Researcher: Here are the two sequences. The target is a putative competence-damage inducible protein from an Erysipelotrichaceae bacterium, possibly one domain of it: MNAKELSAIFRSSGRTLGAIESLTGGLFCETITSVPGASHFFKGGIVTYMTEEKVRLLNISYEEVDKYGVVSEQIASLMASRGARMLSTDYCVSFTGNAGPETMEGKPVGTVYIGFYCYNKVSVYHFELKGTRDEIRKECVNRAIDILAQLISTNN
The binder is an 89-residue minibinder, and its starting sequence is: MLERRRAIFAGVPSVPITQFRADGEVIETITFRPLKGKDKGKVKITQGNASATVTEDEMLAIHAVLDALSAESEARFLRELRELLRRQQ
Where does it sit?

Modeller: Its first strand runs beside a target strand, pairing backbone to backbone near the target's V122, V124 and H126. Next to that strand, binder F20 lies on target helix residues E73, Q74 and S77. The binder's first two helices meet another target helix, around R143, I147, Q150 and L151, and the start of its third helix comes near target K121. Nobody has measured binding here: both the structures and the effects of each change are computed by a structure prediction model.

Researcher: The first step combines three substitutions, I17->L on strand 1 plus A64->L and L66->E on helix 2. How does it fare?

Modeller: The combination is predicted to be very harmful, so the starting design remains the current lead. In it, I17 packs against target Y125, A64 only grazes T154, and the backbone of L66 hydrogen-bonds to K121. With the changes, the model finds no dependable placement for the binder, leaving no new contacts to compare. One possible factor is the charge that L66->E puts in a formerly nonpolar position, but the three are not separated.

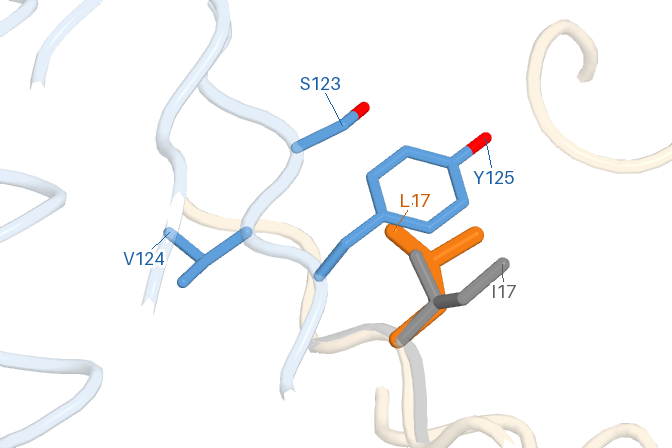
Close-up of I17->L, with the old side chain gray, the new one orange and target residues S123, V124 and Y125 blue. In every panel, a dashed line is a polar contact in that particular model; only those that persist from model to model count as bonds in the text.

Researcher: Next is a single substitution near the start of helix 3, A71->P.

Modeller: A71->P is predicted to be very harmful, and the current lead stands. A71 makes only slight contact with target K121, so little direct contact is at stake. The binder's placement becomes uncertain all the same. Proline fits poorly within most helices, so the likelier problem is the binder's own shape.

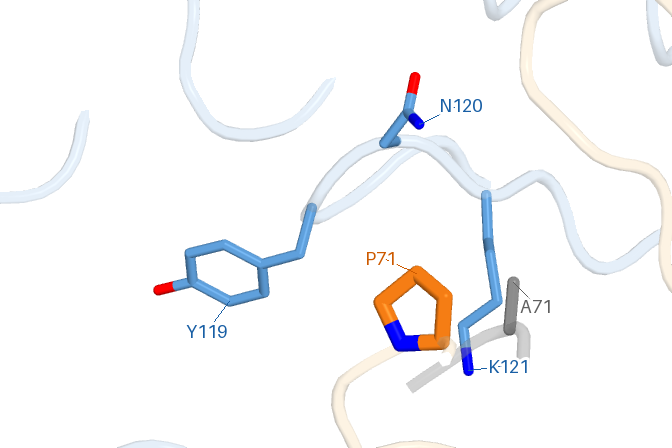
Close-up of A71->P, with target residues Y119, N120 and K121.

Researcher: What about R4->E on helix 1, F20->L on strand 1 and D67->N on helix 2, all together?

Modeller: Together they are predicted to be very harmful; the current lead is unchanged. R4 packs on target M1 and forms a salt bridge with target E5. F20 covers E73, Q74, S77 and V124, while D67 packs on L151 and T154. None of this can be traced in the variant, whose position is unresolved. R4->E would set a negative charge near the negative E5, which may contribute, though the blame can't be divided.

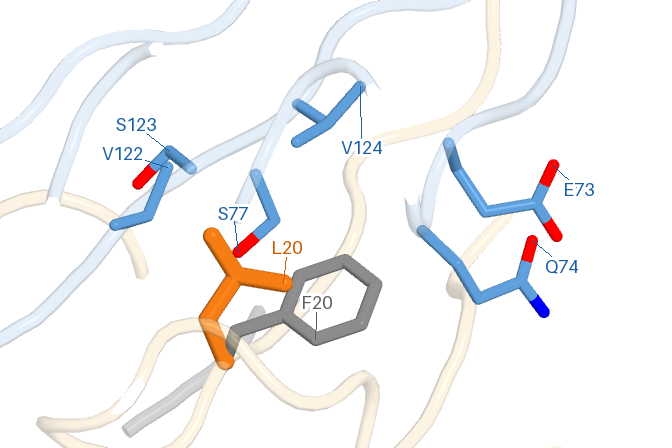
Close-up of F20->L, laid onto the earlier design's pose, with target residues E73, Q74, S77, V122, S123 and V124.

Researcher: Then Q88->N, near the far end of helix 3?

Modeller: That one is predicted to be harmless, with no real change either way, so it is not carried forward. Neither Q88 nor N88 has a lasting contact with the target. Swapping one uncharged polar side chain for a slightly shorter one there probably gives the interface nothing to respond to.

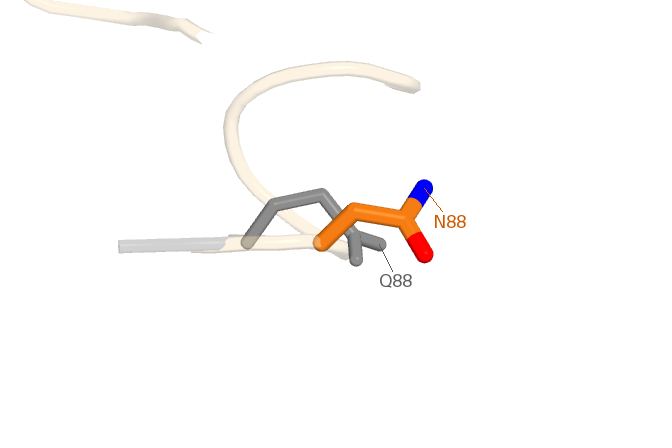
Close-up of Q88->N, where no target residue is close enough to be drawn.

Researcher: Staying on helix 3, what does E74->R do?

Modeller: A very harmful effect is predicted for E74->R, and the current lead holds. E74 packs on target K121 and forms a salt bridge with it. Arginine reverses the charge, so two positive groups would probably repel each other here. The model no longer places the binder with confidence.

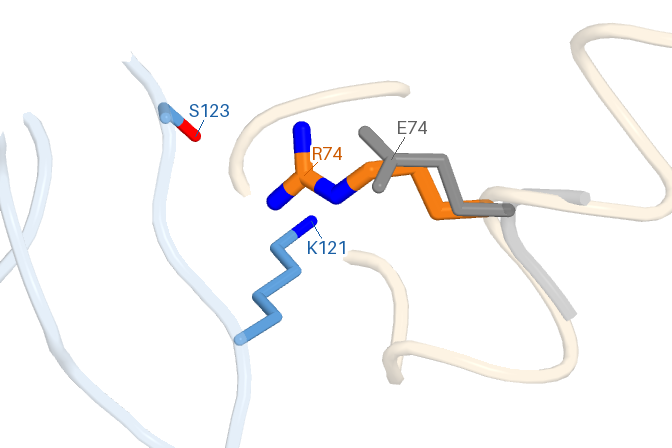
Close-up of E74->R, laid onto the earlier design's pose, with target residues K121 and S123.

Researcher: V12->T is a small change in the loop before strand 1. Does it matter?

Modeller: It does: V12->T is predicted to be harmful, and the lead is kept. V12 packs on target F127. T12 gives up that packing and instead hydrogen-bonds to the backbone of target E128. Elsewhere, the salt bridge between binder R4 and target E5 disappears. The likely lesson is that a nonpolar side chain suits the aromatic F127 better than a polar one, even when the polar one finds a new partner.

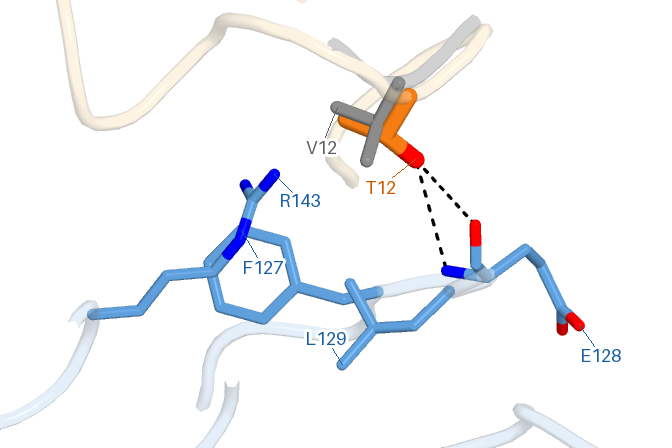
Close-up of V12->T, with target residues F127, E128, L129 and R143.

Researcher: The next step joins R5->L on helix 1 with P16->R and I17->V on strand 1.

Modeller: As a set, they are predicted to be harmful, so none is adopted. R5 hydrogen-bonds to target Q150 and T154; L5 keeps only the packing on Q150. R16 retains the backbone pairing with H126 and adds a salt bridge with E73, and V17 still packs on Y125. Binder I8 and H63 also gain packing, on D146 and Y125, while R4 loses its salt bridge with E5. Leucine cannot replace arginine's polar contacts, which may be part of the cost, but the trio can't be untangled.

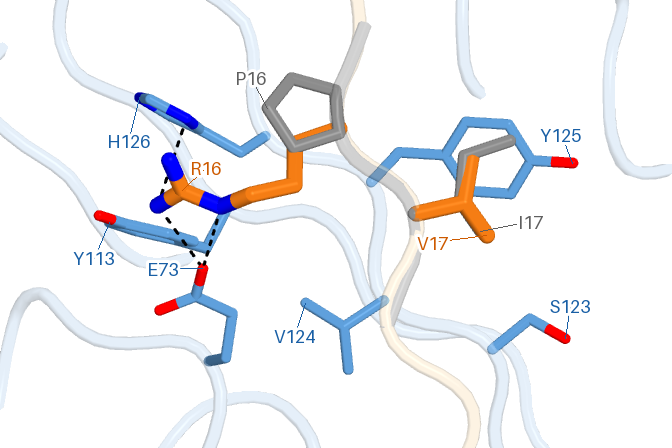
Close-up of P16->R and I17->V, with target residues E73, Y113, S123, V124, Y125 and H126.

Researcher: Now R4->Y and A7->H on helix 1, with A71->Y on helix 3?

Modeller: This trio is predicted to be very harmful, and the current lead stays in place. R4 has its packing on target M1 and its salt bridge with E5. A7 lies lightly against R143 and D146, and A71 against K121. The variant has no reliable placement. Tyrosine cannot supply R4's positive charge, and two small alanines become bulky, so crowding is a reasonable suspicion rather than a finding.

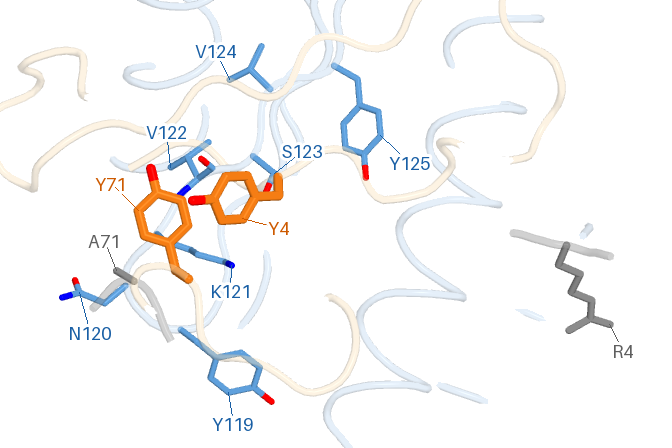
Close-up of R4->Y and A71->Y, laid onto the earlier design's pose, with target residues Y119, N120, K121, V122, S123, V124 and Y125.

Researcher: And M1->L at the start of the chain, F20->W on strand 1 and A64->S on helix 2?

Modeller: Harmful is the prediction for this combination, so the lead does not change. W20 keeps F20's backbone pairing with target V122 and its packing on Q74 and S77, but loses E73 and V124. Binder T18 gains a hydrogen bond to E73. Residues 1 and 64 have only faint contacts before and after. Tryptophan's extra size may suit this spot less well than phenylalanine, although the step doesn't test it alone.

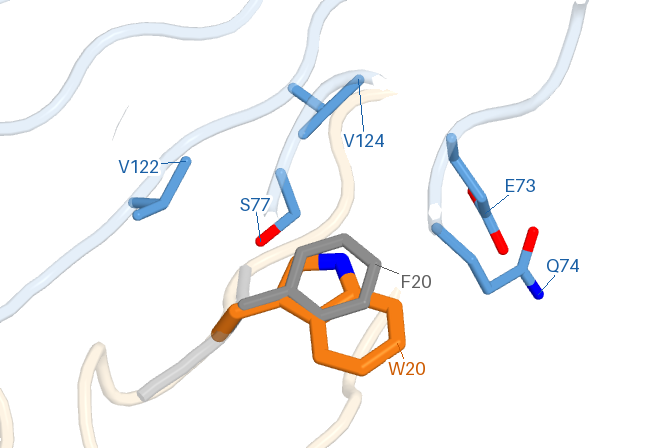
Close-up of F20->W, with target residues E73, Q74, S77, V122 and V124.

Researcher: A71 comes up again, this time alone, as A71->K.

Modeller: On its own, A71->K is predicted to be very harmful; the current lead is retained. The alanine only skims target K121, and the lysine variant has no trustworthy placement. A long, positive side chain next to a positive target residue is probably unwelcome.

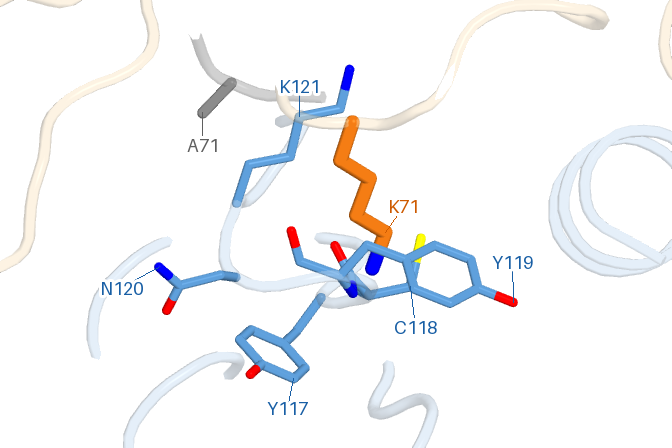
Close-up of A71->K, laid onto the earlier design's pose, with target residues Y117, C118, Y119, N120 and K121.

Researcher: What happens with H63->T on helix 2?

Modeller: H63->T is predicted to be harmful and is set aside. H63 hydrogen-bonds to target Y125, whereas T63 merely grazes Q150. Other contacts shift too. Binder V12 loses its packing on F127, and D67 loses T154 and N155 but hydrogen-bonds to S123. Binder I8 gains D146, and Q19 gains a hydrogen bond to K121. Threonine is probably too small to replace histidine's contact with Y125.

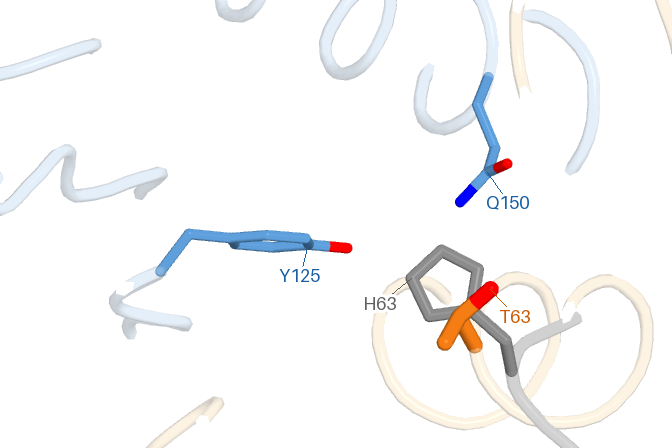
Close-up of H63->T, with target residues Y125 and Q150.

Researcher: Consider I8->M on helix 1, A22->M in the loop after strand 1 and A68->K on helix 2.

Modeller: The three together are predicted to be very harmful, leaving the current lead as it is. I8 packs on target Y125 and I147, and its backbone hydrogen-bonds to R143. A22 packs on N120 and pairs with it through the backbone, while A68 lightly touches T154 and N155. The altered binder can't be placed with confidence. Methionine at 22 and lysine at 68 are both much larger than alanine, so crowding is possible, but no single culprit emerges.

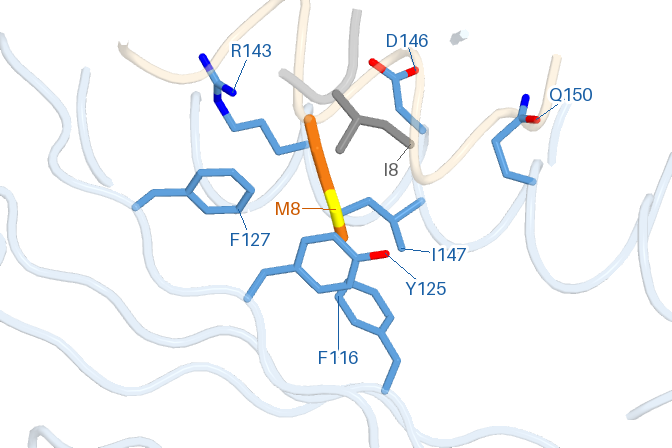
Close-up of I8->M, laid onto the earlier design's pose, with target residues F116, Y125, F127, R143, D146, I147 and Q150.

Researcher: I8 changes again in the next step, as I8->L, alongside A10->Y and P13->Y in the loop that follows.

Modeller: That step is also predicted to be very harmful, and the lead survives. Besides I8's contacts with target Y125, I147 and R143, the lead has a hydrogen bond from A10's backbone to R143 and a light touch of P13 on E128. No dependable arrangement remains. I8->L is a modest change, so the two added tyrosines are the more likely source of trouble, though that is unproven.

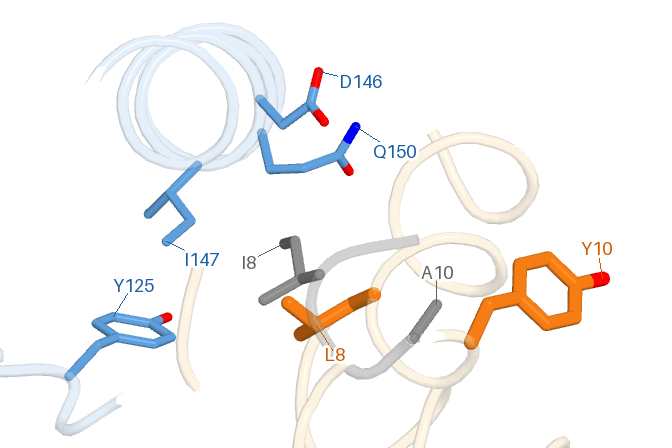
Close-up of I8->L and A10->Y, laid onto the earlier design's pose, with target residues Y125, D146, I147 and Q150.

Researcher: How about T18->Y and F20->A on strand 1, plus A68->G on helix 2?

Modeller: Very harmful again, according to the prediction, and the current lead stands. T18 and F20 pair through their backbones with target V124 and V122, and F20's side chain covers E73, Q74, S77 and V124. A68 adds slight contact with T154 and N155. The variant's position is uncertain. Alanine is too small to provide F20's coverage, which may explain some of the loss.

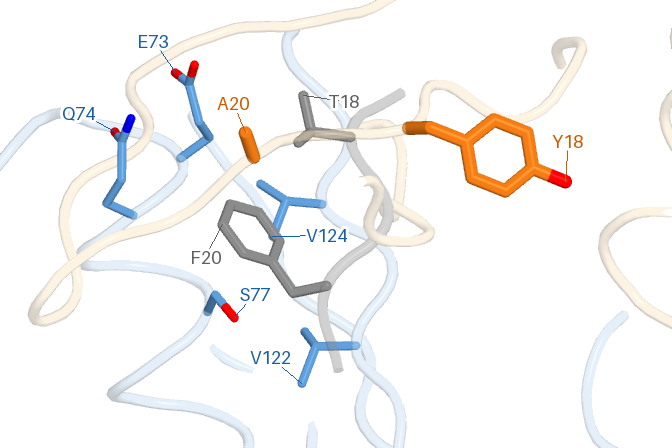
Close-up of F20->A and T18->Y, laid onto the earlier design's pose, with target residues E73, Q74, S77, V122 and V124.

Researcher: Next, V12->F in the loop, with D67->S and A68->E on helix 2.

Modeller: This combination is predicted to be very harmful, so the lead is unchanged. Yet F12 packs on more of the target than V12 does: F127, E128, L129 and R143. S67 keeps its backbone hydrogen bond to N155 but drops the packing on L151 and T154. E68 only brushes N155, and A10's backbone loses R143. These contacts don't account for so large a drop; they do show that more packing at one position need not mean a better design.

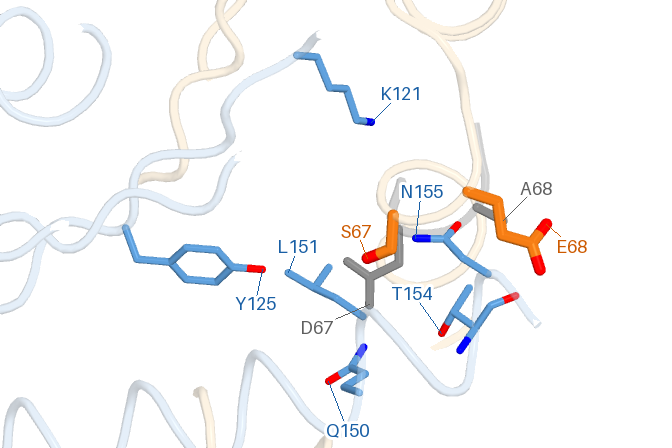
Close-up of D67->S and A68->E, with target residues K121, Y125, Q150, L151, T154 and N155.

Researcher: Positions 67 and 68 return with D67->V and A68->S, now joined by E74->Q on helix 3.

Modeller: These three are predicted to be helpful, a plain gain, and together they become the current lead. V67 still packs on target L151, though not T154, and its backbone now hydrogen-bonds to K121. S68 lightly touches K121, T154 and N155. Q74 gives up the salt bridge with K121 and has no lasting contact. Binder I8 gains packing on D146 and H63 on Y125, while R5 loses its hydrogen bond to Q150. A nonpolar valine probably suits L151 better than a charged aspartate, but the gain belongs to the set.

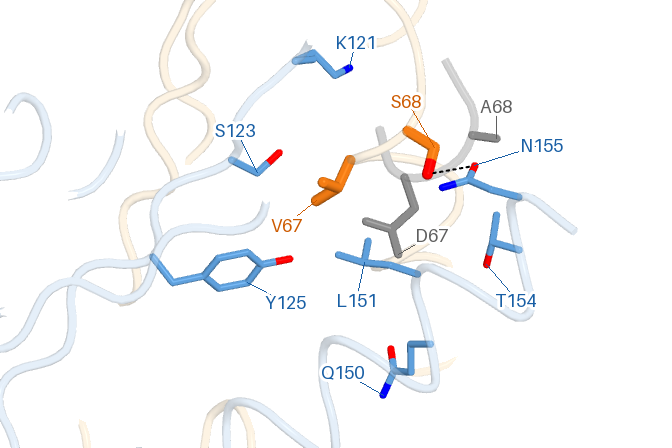
Close-up of D67->V and A68->S, with target residues K121, S123, Y125, Q150, L151, T154 and N155.

Researcher: With that new lead as the base, what does Q19->F on strand 1 do?

Modeller: Q19->F is predicted to be helpful, again a plain gain, and it joins the current lead. Q19 both hydrogen-bonds to and packs on target S123; F19 keeps only the packing. Because this substitution stands alone, the gain is its own. Phenylalanine's larger nonpolar surface may outweigh the lost hydrogen bond.

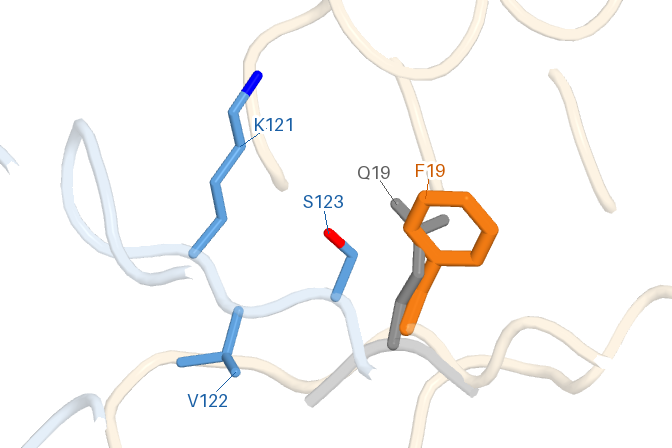
Close-up of Q19->F, with target residues K121, V122 and S123.

Researcher: Which design is best overall, then?

Modeller: The one carrying D67->V, A68->S, E74->Q and Q19->F, predicted to be better than the start and placed with confidence. Its sequence is: MLERRRAIFAGVPSVPITFFRADGEVIETITFRPLKGKDKGKVKITQGNASATVTEDEMLAIHAVLVSLSAESQARFLRELRELLRRQQ

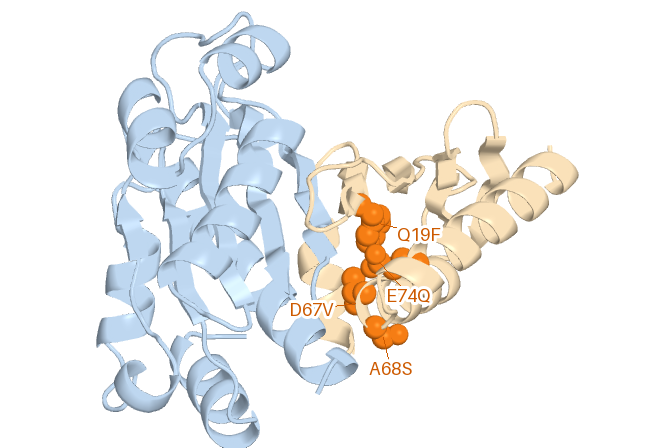
The whole final complex, with the target pale blue, the binder pale orange and the side chains that differ from the start shown as orange spheres.

Researcher: What does this target want from a binder?

Modeller: The predictions favor a strand that pairs with the target's V122, V124 and H126, with phenylalanine at binder positions 19 and 20. F19 has direct support from a single substitution. At 20, leucine, tryptophan and alanine all appear in harmful steps, but always with other changes.

For target F127, they favor a modest nonpolar residue at 12: threonine alone is harmful, and phenylalanine fails in company. H63 is worth keeping for Y125. Isoleucine at 8 and 17 and arginine at 4 and 5 also look sensible to keep, though their replacements were never tested alone.

Near L151, valine at 67 looks promising, with serine at 68, but both rest on one combined step. Around K121, the predictions favor keeping alanine at 71, where proline and lysine each do great harm alone, and avoiding positive charge at 74. Glutamine is tolerated at 74 within the helpful set, so the original salt bridge does not seem essential. The broader caution is to avoid bulk or charge where a small residue sits close to the target, and not to judge a change by its new contacts alone.